# Fitting an antibody to an acidic patch of helix and loop

How does a protein grip a surface where carboxylates lie among small nonpolar side chains and exposed backbone? Any polar group it covers gives up water and needs a new partner. That is the problem an antibody Fv faces at this site on a DUF7668 domain-containing protein from Propionibacterium acidifaciens.

Target sequence: MIRNENLPSSLVSSIQRIIDLIVEHNWAELSKDAPNSRVQWADMERELNSYGEDYATLPDDFIEKTHFGRLTSGGYWIDCPLWVVGHKTSDLEVQMEAFQKDSDAKWDIQIDDIRVP

Starting design: VH: QVQLVQSGGEVKKPGASVKVSCKASGYNLTNSAISWVRQAPGQGLEWMGWILAVEDIIKYAQKVQGRVSMTIDTHTSTANMELRSLRSDDTAVYYCAKVVVEYAGDGYHPQIAVWGQGTTVTVSS VL: DVVMTQSPLSLPVTLGQPASISCRSSQSLLHSKGNNLLSWFQQRPGQSPRRLIYKGSIRASGVPDRFSGSGSGTDFTLKISRVEAEDVGVYYCMQSLQLPQTFGGGTKVEIK

Modelled complex:
């Protein structure tokens, strides 16, 4: 596993937005913000509910528990655990890919899976 | 889909206690937080407090501090709020609410997402 | 305590017309993470409240797109682009940045 020293700050912000929408089960907004995702929102809903955890939004230091690296195609792969209250990660991770759009402020994020690794 | 089903309405005399229960379905309460809000007749909404049992975090509004207890029973997936030493101005509809916890800086900020149907408590002599 | 002030207190509207509700806080609700910890709720007659908007501008799941939230810091607005009969009720803003969490006084929307 190769870890870049830092993700771009705009990507960190985009990951936070995507995860926070997942935590809120806001599939309508996710369809707009991550339209190229490979998952079905119904499957995401079932997986979240099957574990029964009360997931929280990402803390400021979430990147310390996130695994990521560069894709040969020029983007990033990202494995971001969901968090629960108490400043701790759950076993459930969201797998994403991110590609630069027109500028460093805009990212095309694709959700590929949600699973226990 | 998350649902919160509350216990039925109650009529109490001043000085008594009331216990309002809130049963969760669609998720379990083990790692959950619950907020409690009340609404006096014809009035607005008043936050009473919140509880996260697994972190031993319980915060009560100052107005009810000392008279209120909030608990979560993970075996029955039920949150309870007990209000003691009832007064006539405690007459209200009492709501439990599921929150999403927002991490912001060093703090937890419960964001009300789903409301129970409410429990009417009437305090009269 | 953070004081939440809504205006107007009563808002009679014509079906199909827009409606706008203001909420002002006594302190900024903008957290350093960049989120405004401000929510909007709708309470239809005889019902429990329902969340419409969170973080100032994000529409909650299942809420029609005629509802929108805007604003930042201390000044927030809820808009209904075209009022429908089912939009009758009382609308509340709520701040969740500081304890005690506090609500605005409510805005009653009625059809005239």
């Amino acid at each position: 596993m190769i870890r870049n020293e830092n993700l771009p700050s705009s990507l960190v912000s985009s990951i936070q937005r995507i995860i926070d929408l997942i935590v809120e089960h806001n599939w309508a907004e996710l369809s707009k913000d991550a339209p190229n995702s490979r998952v079905q929102w119904a499957d995401m809903e079932r997986e979240l509910n099957s574990y029964g955890e009360d997931y929280a939004t990402l803390p400021d230091d979430f990147i310390e528990k996130t695994h990521f690296g560069r894709l040969t195609s020029g983007g990033y792969w990202i494995d971001c655990p969901l968090w629960v209250v108490g400043h701790k990660t759950s076993d459930l991770e969201v797998q994403m890919e991110a590609f630069q759009k027109d500028s460093d402020a805009k990212w095309d994020i694709q959700i590929d899976d949600i699973r226990v690794p | 889909q998350v649902q919160l089903v509350q216990s039925g309405g109650e009529v109490k005399k001043p000085g008594a206690s009331v216990k309002v229960s809130c049963k969760a379905s669609g998720y379990n309460l083990t790692n959950s937080a619950i907020s409690w809000v009340r609404q006096a007749p014809g009035q607005g909404l008043e936050w009473m407090g919140w509880i996260l049992a697994v972190e031993d975090i319980i915060k009560y509004a100052q107005k009810v501090q000392g008279r209120v207890s909030m608990t979560i029973d993970t075996h029955t997936s039920t949150a309870n709020m007990e209000l003691r030493s009832l007064r006539s101005d405690d007459t209200a509809v009492y709501y439990c609410a599921k929150v999403v916890v927002e991490y912001a800086g060093d703090g937890y900020h419960p964001q009300i997402a789903v409301w129970g149907q409410g429990t009417t408590v009437t305090v009269s002599s | 305590d953070v004081v939440m002030t809504q205006s107007p207190l009563s808002l009679p509207v014509t079906l199909g017309q827009p409606a706008s509700i203001s909420c002002r806080s006594s302190q900024s609700l903008l957290h350093s993470k960049g989120n405004n910890l401000l929510s909007w709720f709708q309470q239809r007659p005889g019902q429990s409240p329902r969340r419409l908007i969170y973080k100032g501008s994000i529409r909650a799941s299942g809420v029609p797109d005629r509802f929108s939230g805007s604003g930042s810091g201390t000044d927030f607005t809820l808009k209904i682009s075209r009022v429908e009969a089912e939009d009758v009720g009382v609308y509340y803003c709520m701040q969740s940045l500081q304890l005690p969490q506090t609500f605005g006084g409510g805005t009653k929307v009625e059809i005239k």

Structures and outcomes alike come from computation, not from an assay. H: and L: mark the antibody's heavy and light chains, each numbered sequentially, and unprefixed residues are the target's. Each round alters the working design, the best so far, and is compared with it.

## H:G26A + H:S32G + H:E102P + L:S61D

In CDR-H1, H:Gly26 has no steady contact, while H:Ser32 hydrogen-bonds to Asp54. H:Glu102 in CDR-H3 bonds to Thr57 but lies near the like-charged Asp20, and L:Ser61 in CDR-L2 grazes His25 and Asn26. How would you characterise the predicted effect of these substitutions?

Predicted binding suffers badly, and the starting design stays. No reliable pose emerges, so the cause is uncertain. Glycine removes a hydroxyl and proline constrains the loop, and either could contribute.

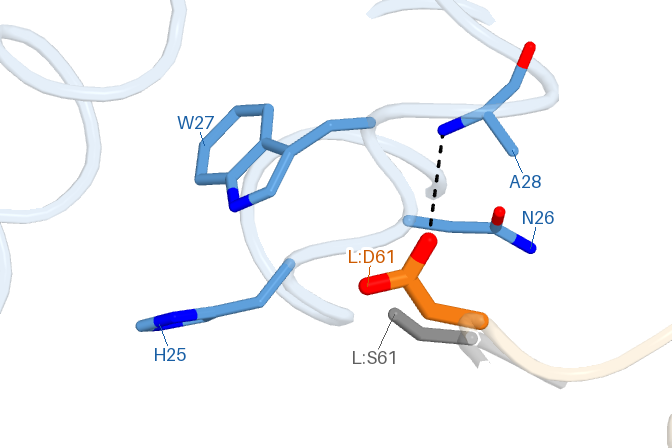
L:S61D beside target His25, Asn26, Trp27 and Ala28, with the old side chain gray, the new one orange and the target's residues blue. Throughout, dashed lines are the polar contacts of just the one model drawn; the discussion ignores those that don't recur across predictions.

## H:G26T + H:N28H + H:Y103F + L:I58N

H:Gly26 is free of the target, H:Asn28 brushes Gly52, and L:Ile58 in CDR-L2 skims Arg17 and its surroundings. H:Tyr103 in CDR-H3 lies against Ala56, Leu58, Pro59 and His87 and bonds to the backbone of Val84, Gly86 and His87. Does this set give better predicted affinity?

No, poorer, and it is dropped. L:Asn58 gains a hydrogen bond to Arg17, while H:Thr26 and H:His28 find no partner. H:Phe103 keeps Pro59 and His87 but loses those three backbone partners. With four changes, the missing hydroxyl cannot be singled out.

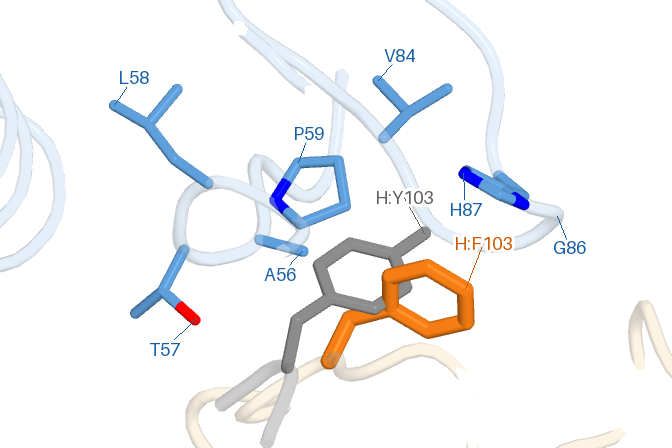
H:Y103F among target Ala56, Thr57, Leu58, Pro59, Val84, Gly86 and His87.

## H:I34M + H:V100I

H:Ile34 in CDR-H1 makes no lasting contact, and H:Val100 in CDR-H3 rests on Glu24. Is this pair likely to hurt the interaction?

No, it is predicted to help, and the variant becomes the working design. H:Ile100 still rests on Glu24, and H:Met34 stays off the target. An extra carbon may fill space better, or methionine may adjust the loop's support, but the contacts do not say.

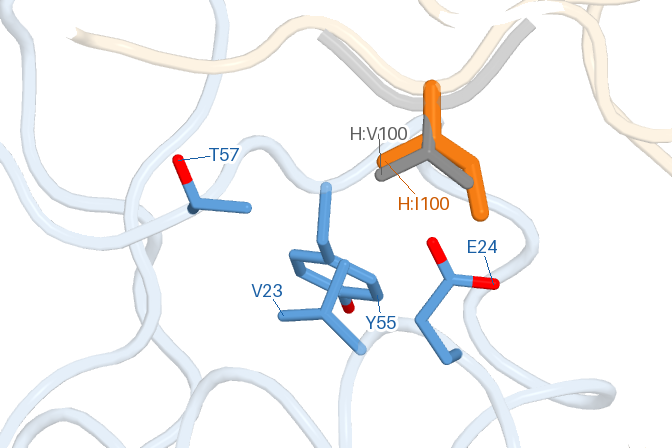
H:V100I with target Val23, Glu24, Tyr55 and Thr57.

## H:L52I + H:I58T + H:V101T + H:A113K

H:Leu52 in CDR-H2 and H:Val101 in CDR-H3 both press on Val85, and the latter pairs its backbone with Thr57. H:Ile58 and H:Ala113 have no steady partner. Is this variant a predicted gain or loss?

Seemingly a gain, and all four substitutions carry forward. H:Ile52 keeps Val85, H:Thr58 stays clear, and H:Thr101 meets Ala56 while preserving the backbone pairing. H:Lys113, in CDR-H3, reaches the backbone of Glu24, and H:Asn31 picks up Val84 and Lys88. An amine suits this acidic helix, though its share of the gain is unknown.

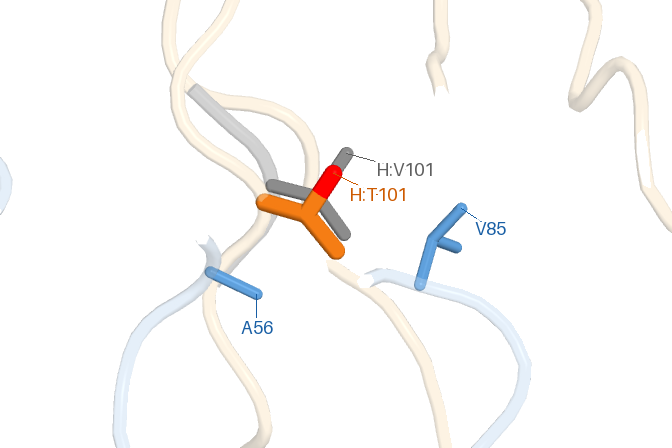
H:V101T next to target Ala56 and Val85.

## H:D106G + H:G107K + H:H109Y + L:L99D

None of these residues, three in CDR-H3 and one in CDR-L3, steadily touches the target. What is the predicted binding outcome?

An improvement, giving a new working design. The replacements make no steady contact either, so the effect appears indirect. Nearby, H:Ser32 regains an Asp54 hydrogen bond lost in the previous round, and H:Glu102 no longer crowds Asp20. A reshaped, more positive CDR-H3 may suit the acidic surface.

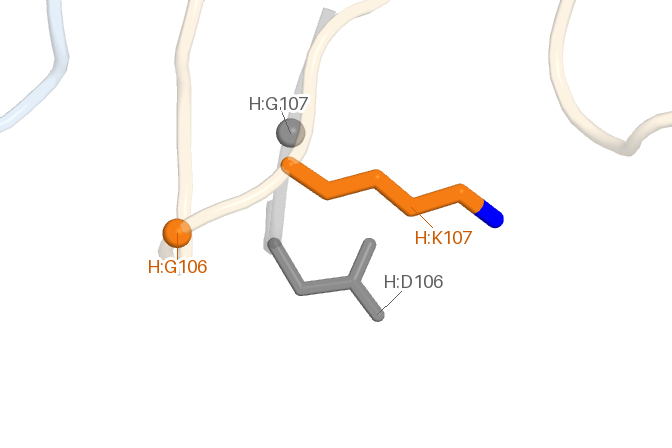
H:D106G + H:G107K, with no target residue close enough to draw.

## H:Y27N + H:E102Q + H:Y103T + L:S61L

H:Tyr27 in CDR-H1 leans on Asp54. H:Glu102 now only grazes Thr57, as L:Ser61 does His25 and Asn26. H:Tyr103 covers Pro59 and His87 and pairs its backbone with Asp60. Are these changes likely to make the binder stickier?

No, it is predicted to be less sticky, so they are discarded. H:Thr103 keeps His87 and the backbone bond but gives up Pro59, and H:Asn27 moves to Asn49. H:Gln102 and L:Leu61 touch only lightly. Losing two broad aromatic surfaces is a plausible cause.

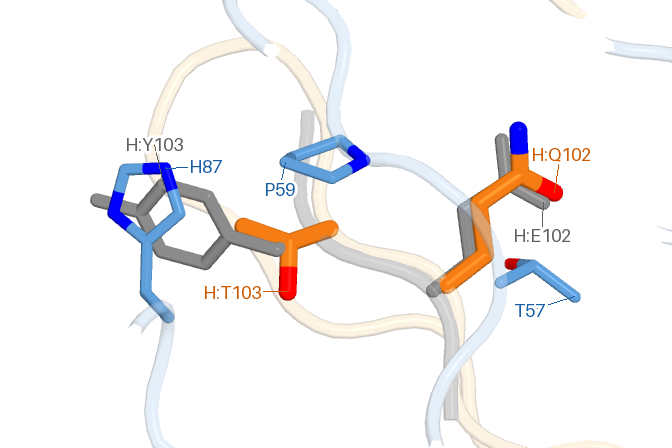
H:Y103T + H:E102Q near target Thr57, Pro59 and His87.

## H:V54S + H:E55S + H:Y103S + H:A104E

In CDR-H2, H:Val54 sits on Val85 and H:Glu55 on Gly86. In CDR-H3, H:Tyr103 covers Pro59 and His87, and H:Ala104 lies against Asp60. How does predicted binding respond?

It suffers heavily, and the working design stands. The three serines make faint contact at most, while H:Glu104 brings a carboxylate up to Asp60. Lost packing and charge repulsion probably combine, despite a new salt bridge from L:Lys33 to Asp60.

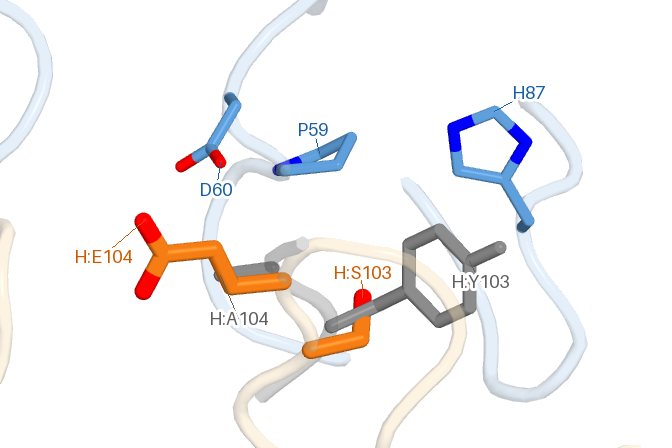
H:Y103S + H:A104E with target Pro59, Asp60 and His87.

## H:V54D + H:T101W

Both H:Val54 and H:Thr101 touch Val85, and the threonine's backbone bonds to Thr57. Does this pair raise predicted affinity?

No, it falls far below that of the working design, which is kept. H:Trp101 retains its contacts and adds Ala56, but H:Asp54 leaves the target and H:Glu55 loses Gly86. A carboxylate is a poor partner for valine, although the bulky indole may also shift the loops.

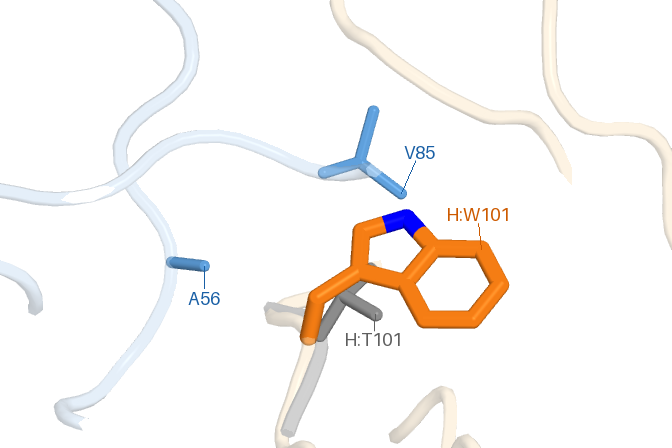
H:T101W beside target Ala56 and Val85.

## H:V54I + H:T101Q

The same two neighbours of Val85 change, this time to isoleucine and glutamine. Is that likely to hurt the interaction?

Yes, the prediction is that it does, and neither is adopted. H:Gln101 holds Val85 and the backbone pairing with Thr57, yet H:Ile54 loses Val85 despite being nonpolar. The H:Ser32 bond to Asp54 also goes. Fit seems to matter here as well as polarity, though neither substitution is tested alone.

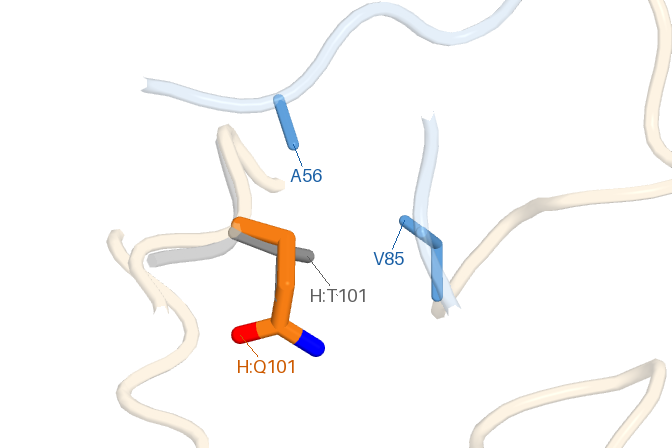
H:T101Q beside target Ala56 and Val85.

## H:Y27E + H:K113I

H:Tyr27 rests on Asp54, while H:Lys113 now engages Glu24 through both a salt bridge and a backbone hydrogen bond. Would you expect a gain or a loss?

The prediction points to a loss, leaving the working design in place. H:Glu27 finds no partner, and H:Ile113 merely brushes Glu24. Both changes remove a contact and make the binder more negative, which probably suits this site poorly.

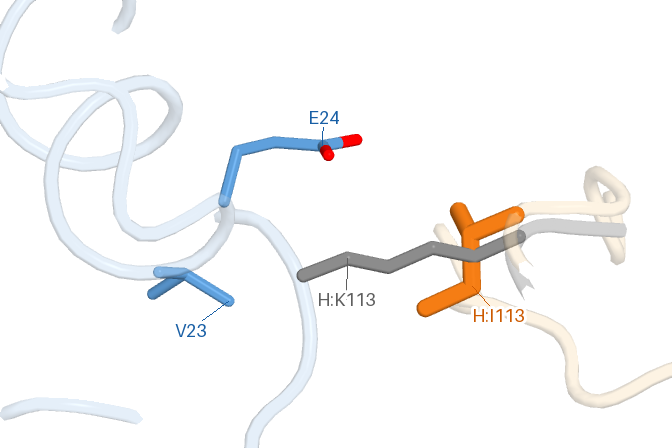
H:K113I near target Val23 and Glu24.

## H:E102D + L:Y54F

H:Glu102 grazes Thr57. The framework residue L:Tyr54 lies on Glu24 and hydrogen-bonds to Asn26. What happens to predicted binding?

A reduction, so the pair is set aside. H:Asp102 gains a hydrogen bond to Thr57, but L:Phe54, lacking a hydroxyl, keeps only Glu24. The H:Lys113 bond to the Glu24 backbone and the L:Lys33 bridge to Asp20 also disappear. These losses along the helix apparently outweigh the new bond.

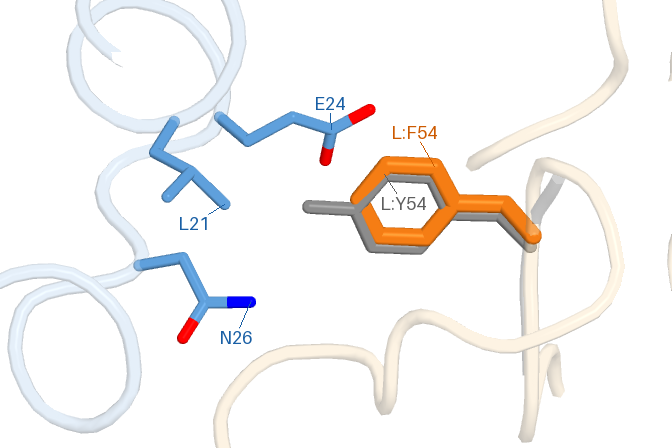
L:Y54F with target Leu21, Glu24 and Asn26.

## H:I100N + H:T101I + H:Y103E + L:K33E

H:Ile100 now lies against Val23 and Glu24, H:Thr101 holds Thr57 and Val85, and H:Tyr103 covers Pro59 and His87. L:Lys33 in CDR-L1 bridges to Asp20 and bonds to the Leu58 backbone. Is this variant likely to be stickier?

No, it is predicted to be much less sticky and goes no further. H:Ile101 keeps both partners, but H:Asn100 and H:Glu103 trade packing for hydrogen bonds to Glu24 and His87. L:Glu33 loses the lysine's bonds and ends up against Asp60. Reversed charge and reduced nonpolar contact are the likely costs.

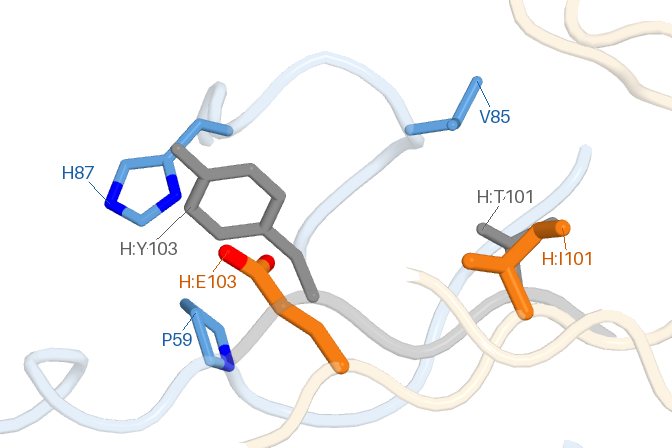
H:Y103E + H:T101I with target Pro59, Val85 and His87.

## H:K98Y + L:K55N

H:Lys98 in CDR-H3 forms a salt bridge with Asp54, and L:Lys55 in CDR-L2 forms one with Asp20. What effect is predicted when both are replaced?

Binding is predicted to suffer severely, and the lysines stay. There is no trustworthy pose to inspect. Neutral side chains cannot form these bridges, which suggests that at least one is an important anchor.

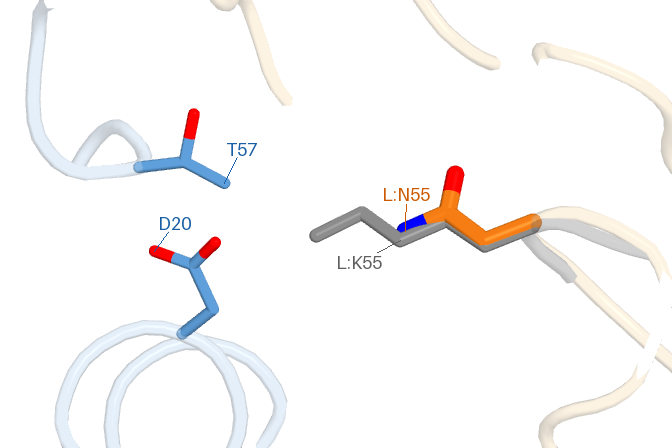
L:K55N, laid onto the earlier design's pose, with target Asp20 and Thr57.

## H:Y103F + H:G105K

H:Tyr103 covers Pro59 and His87, and both it and H:Gly105 reach Asp60 through their backbones. Does this pair offer better predicted affinity?

No, about equal, so the working design is retained. H:Phe103 keeps the ring's packing, though its backbone bond to Asp60 goes. H:Lys105 preserves glycine's bond without adding a salt bridge. In this pose the ring seems to matter more than the hydroxyl, unless lysine masks a loss.

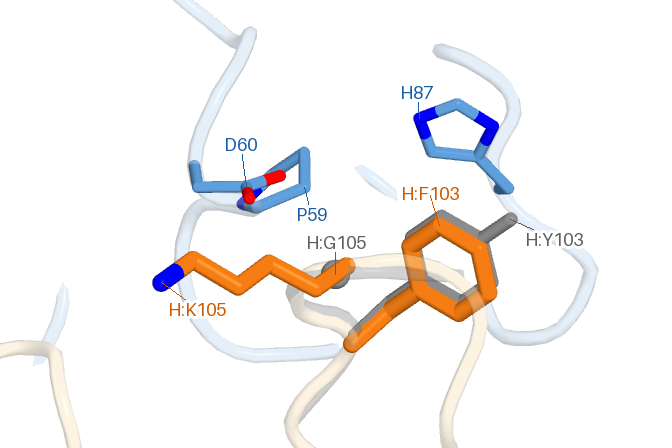
H:Y103F + H:G105K near target Pro59, Asp60 and His87.

## H:S32K + L:I58L

H:Ser32 touches and hydrogen-bonds to Asp54, while L:Ile58 only skims Arg17, Leu21, Asn26 and Glu29. Are these substitutions likely to hurt?

No, the predicted interaction stays about the same, and they are not carried forward. H:Lys32 bridges to Glu53, bonds to Asp54 through its backbone and reaches Val85, while L:Leu58 remains peripheral. However, H:Tyr27 slips off Asp54 and H:Asn31 off Val84, so gains and losses may cancel.

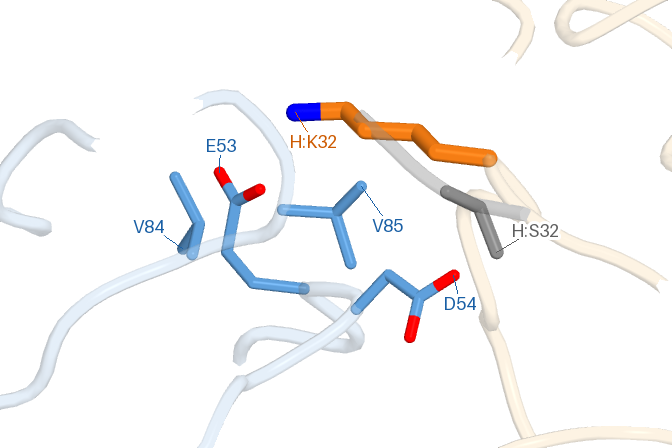
H:S32K among target Glu53, Asp54, Val84 and Val85.

## What this target wants from a binder

The best design combines the substitutions of rounds three, four and five. Its predicted binding is far better than the start's, and its interface is modelled with confidence.

Final design: VH: QVQLVQSGGEVKKPGASVKVSCKASGYNLTNSAMSWVRQAPGQGLEWMGWIIAVEDITKYAQKVQGRVSMTIDTHTSTANMELRSLRSDDTAVYYCAKVITEYAGGKYYPQIKVWGQGTTVTVSS VL: DVVMTQSPLSLPVTLGQPASISCRSSQSLLHSKGNNLLSWFQQRPGQSPRRLIYKGSIRASGVPDRFSGSGSGTDFTLKISRVEAEDVGVYYCMQSLQDPQTFGGGTKVEIK

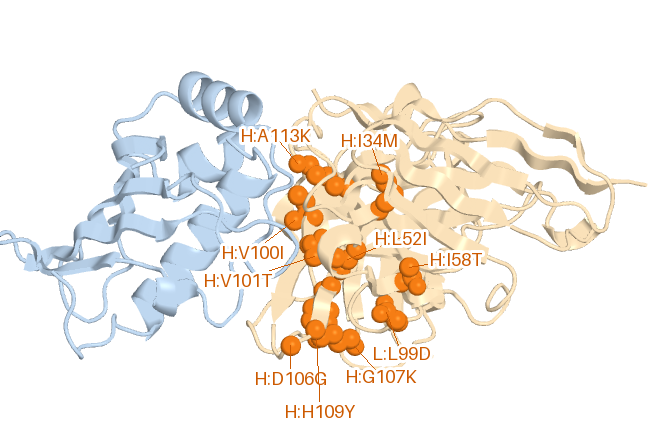
The whole final complex, with the target pale blue, the binder pale orange and side chains that differ from the start as orange spheres.

The predictions favor positive side chains placed against the target's acids: H:Lys98 at Asp54, L:Lys33 and L:Lys55 at Asp20, and H:Lys113 and L:Arg51 at Glu24. Extra lysines at H:32 and H:105 bring no clear benefit in the pairs tried.

They also favor an aromatic ring at H:103 over Pro59 and His87, compact branched residues at H:52 and H:54 against Val85, and isoleucine at H:100 beside Val23 and Glu24. H:Tyr27 on Asp54, the L:Tyr54 bond to Asn26 and a small neutral H:104 look worth keeping. The backbone pairing of H:101 with Thr57 survives every side chain tried, though threonine is the one retained.

The features to avoid, on these predictions, are new carboxylates near Asp60 or Val85, small or acidic replacements for the contacting rings, and removal of the bridging lysines. Because substitutions always come in groups, each preference is an inference about an interface that remains unmeasured.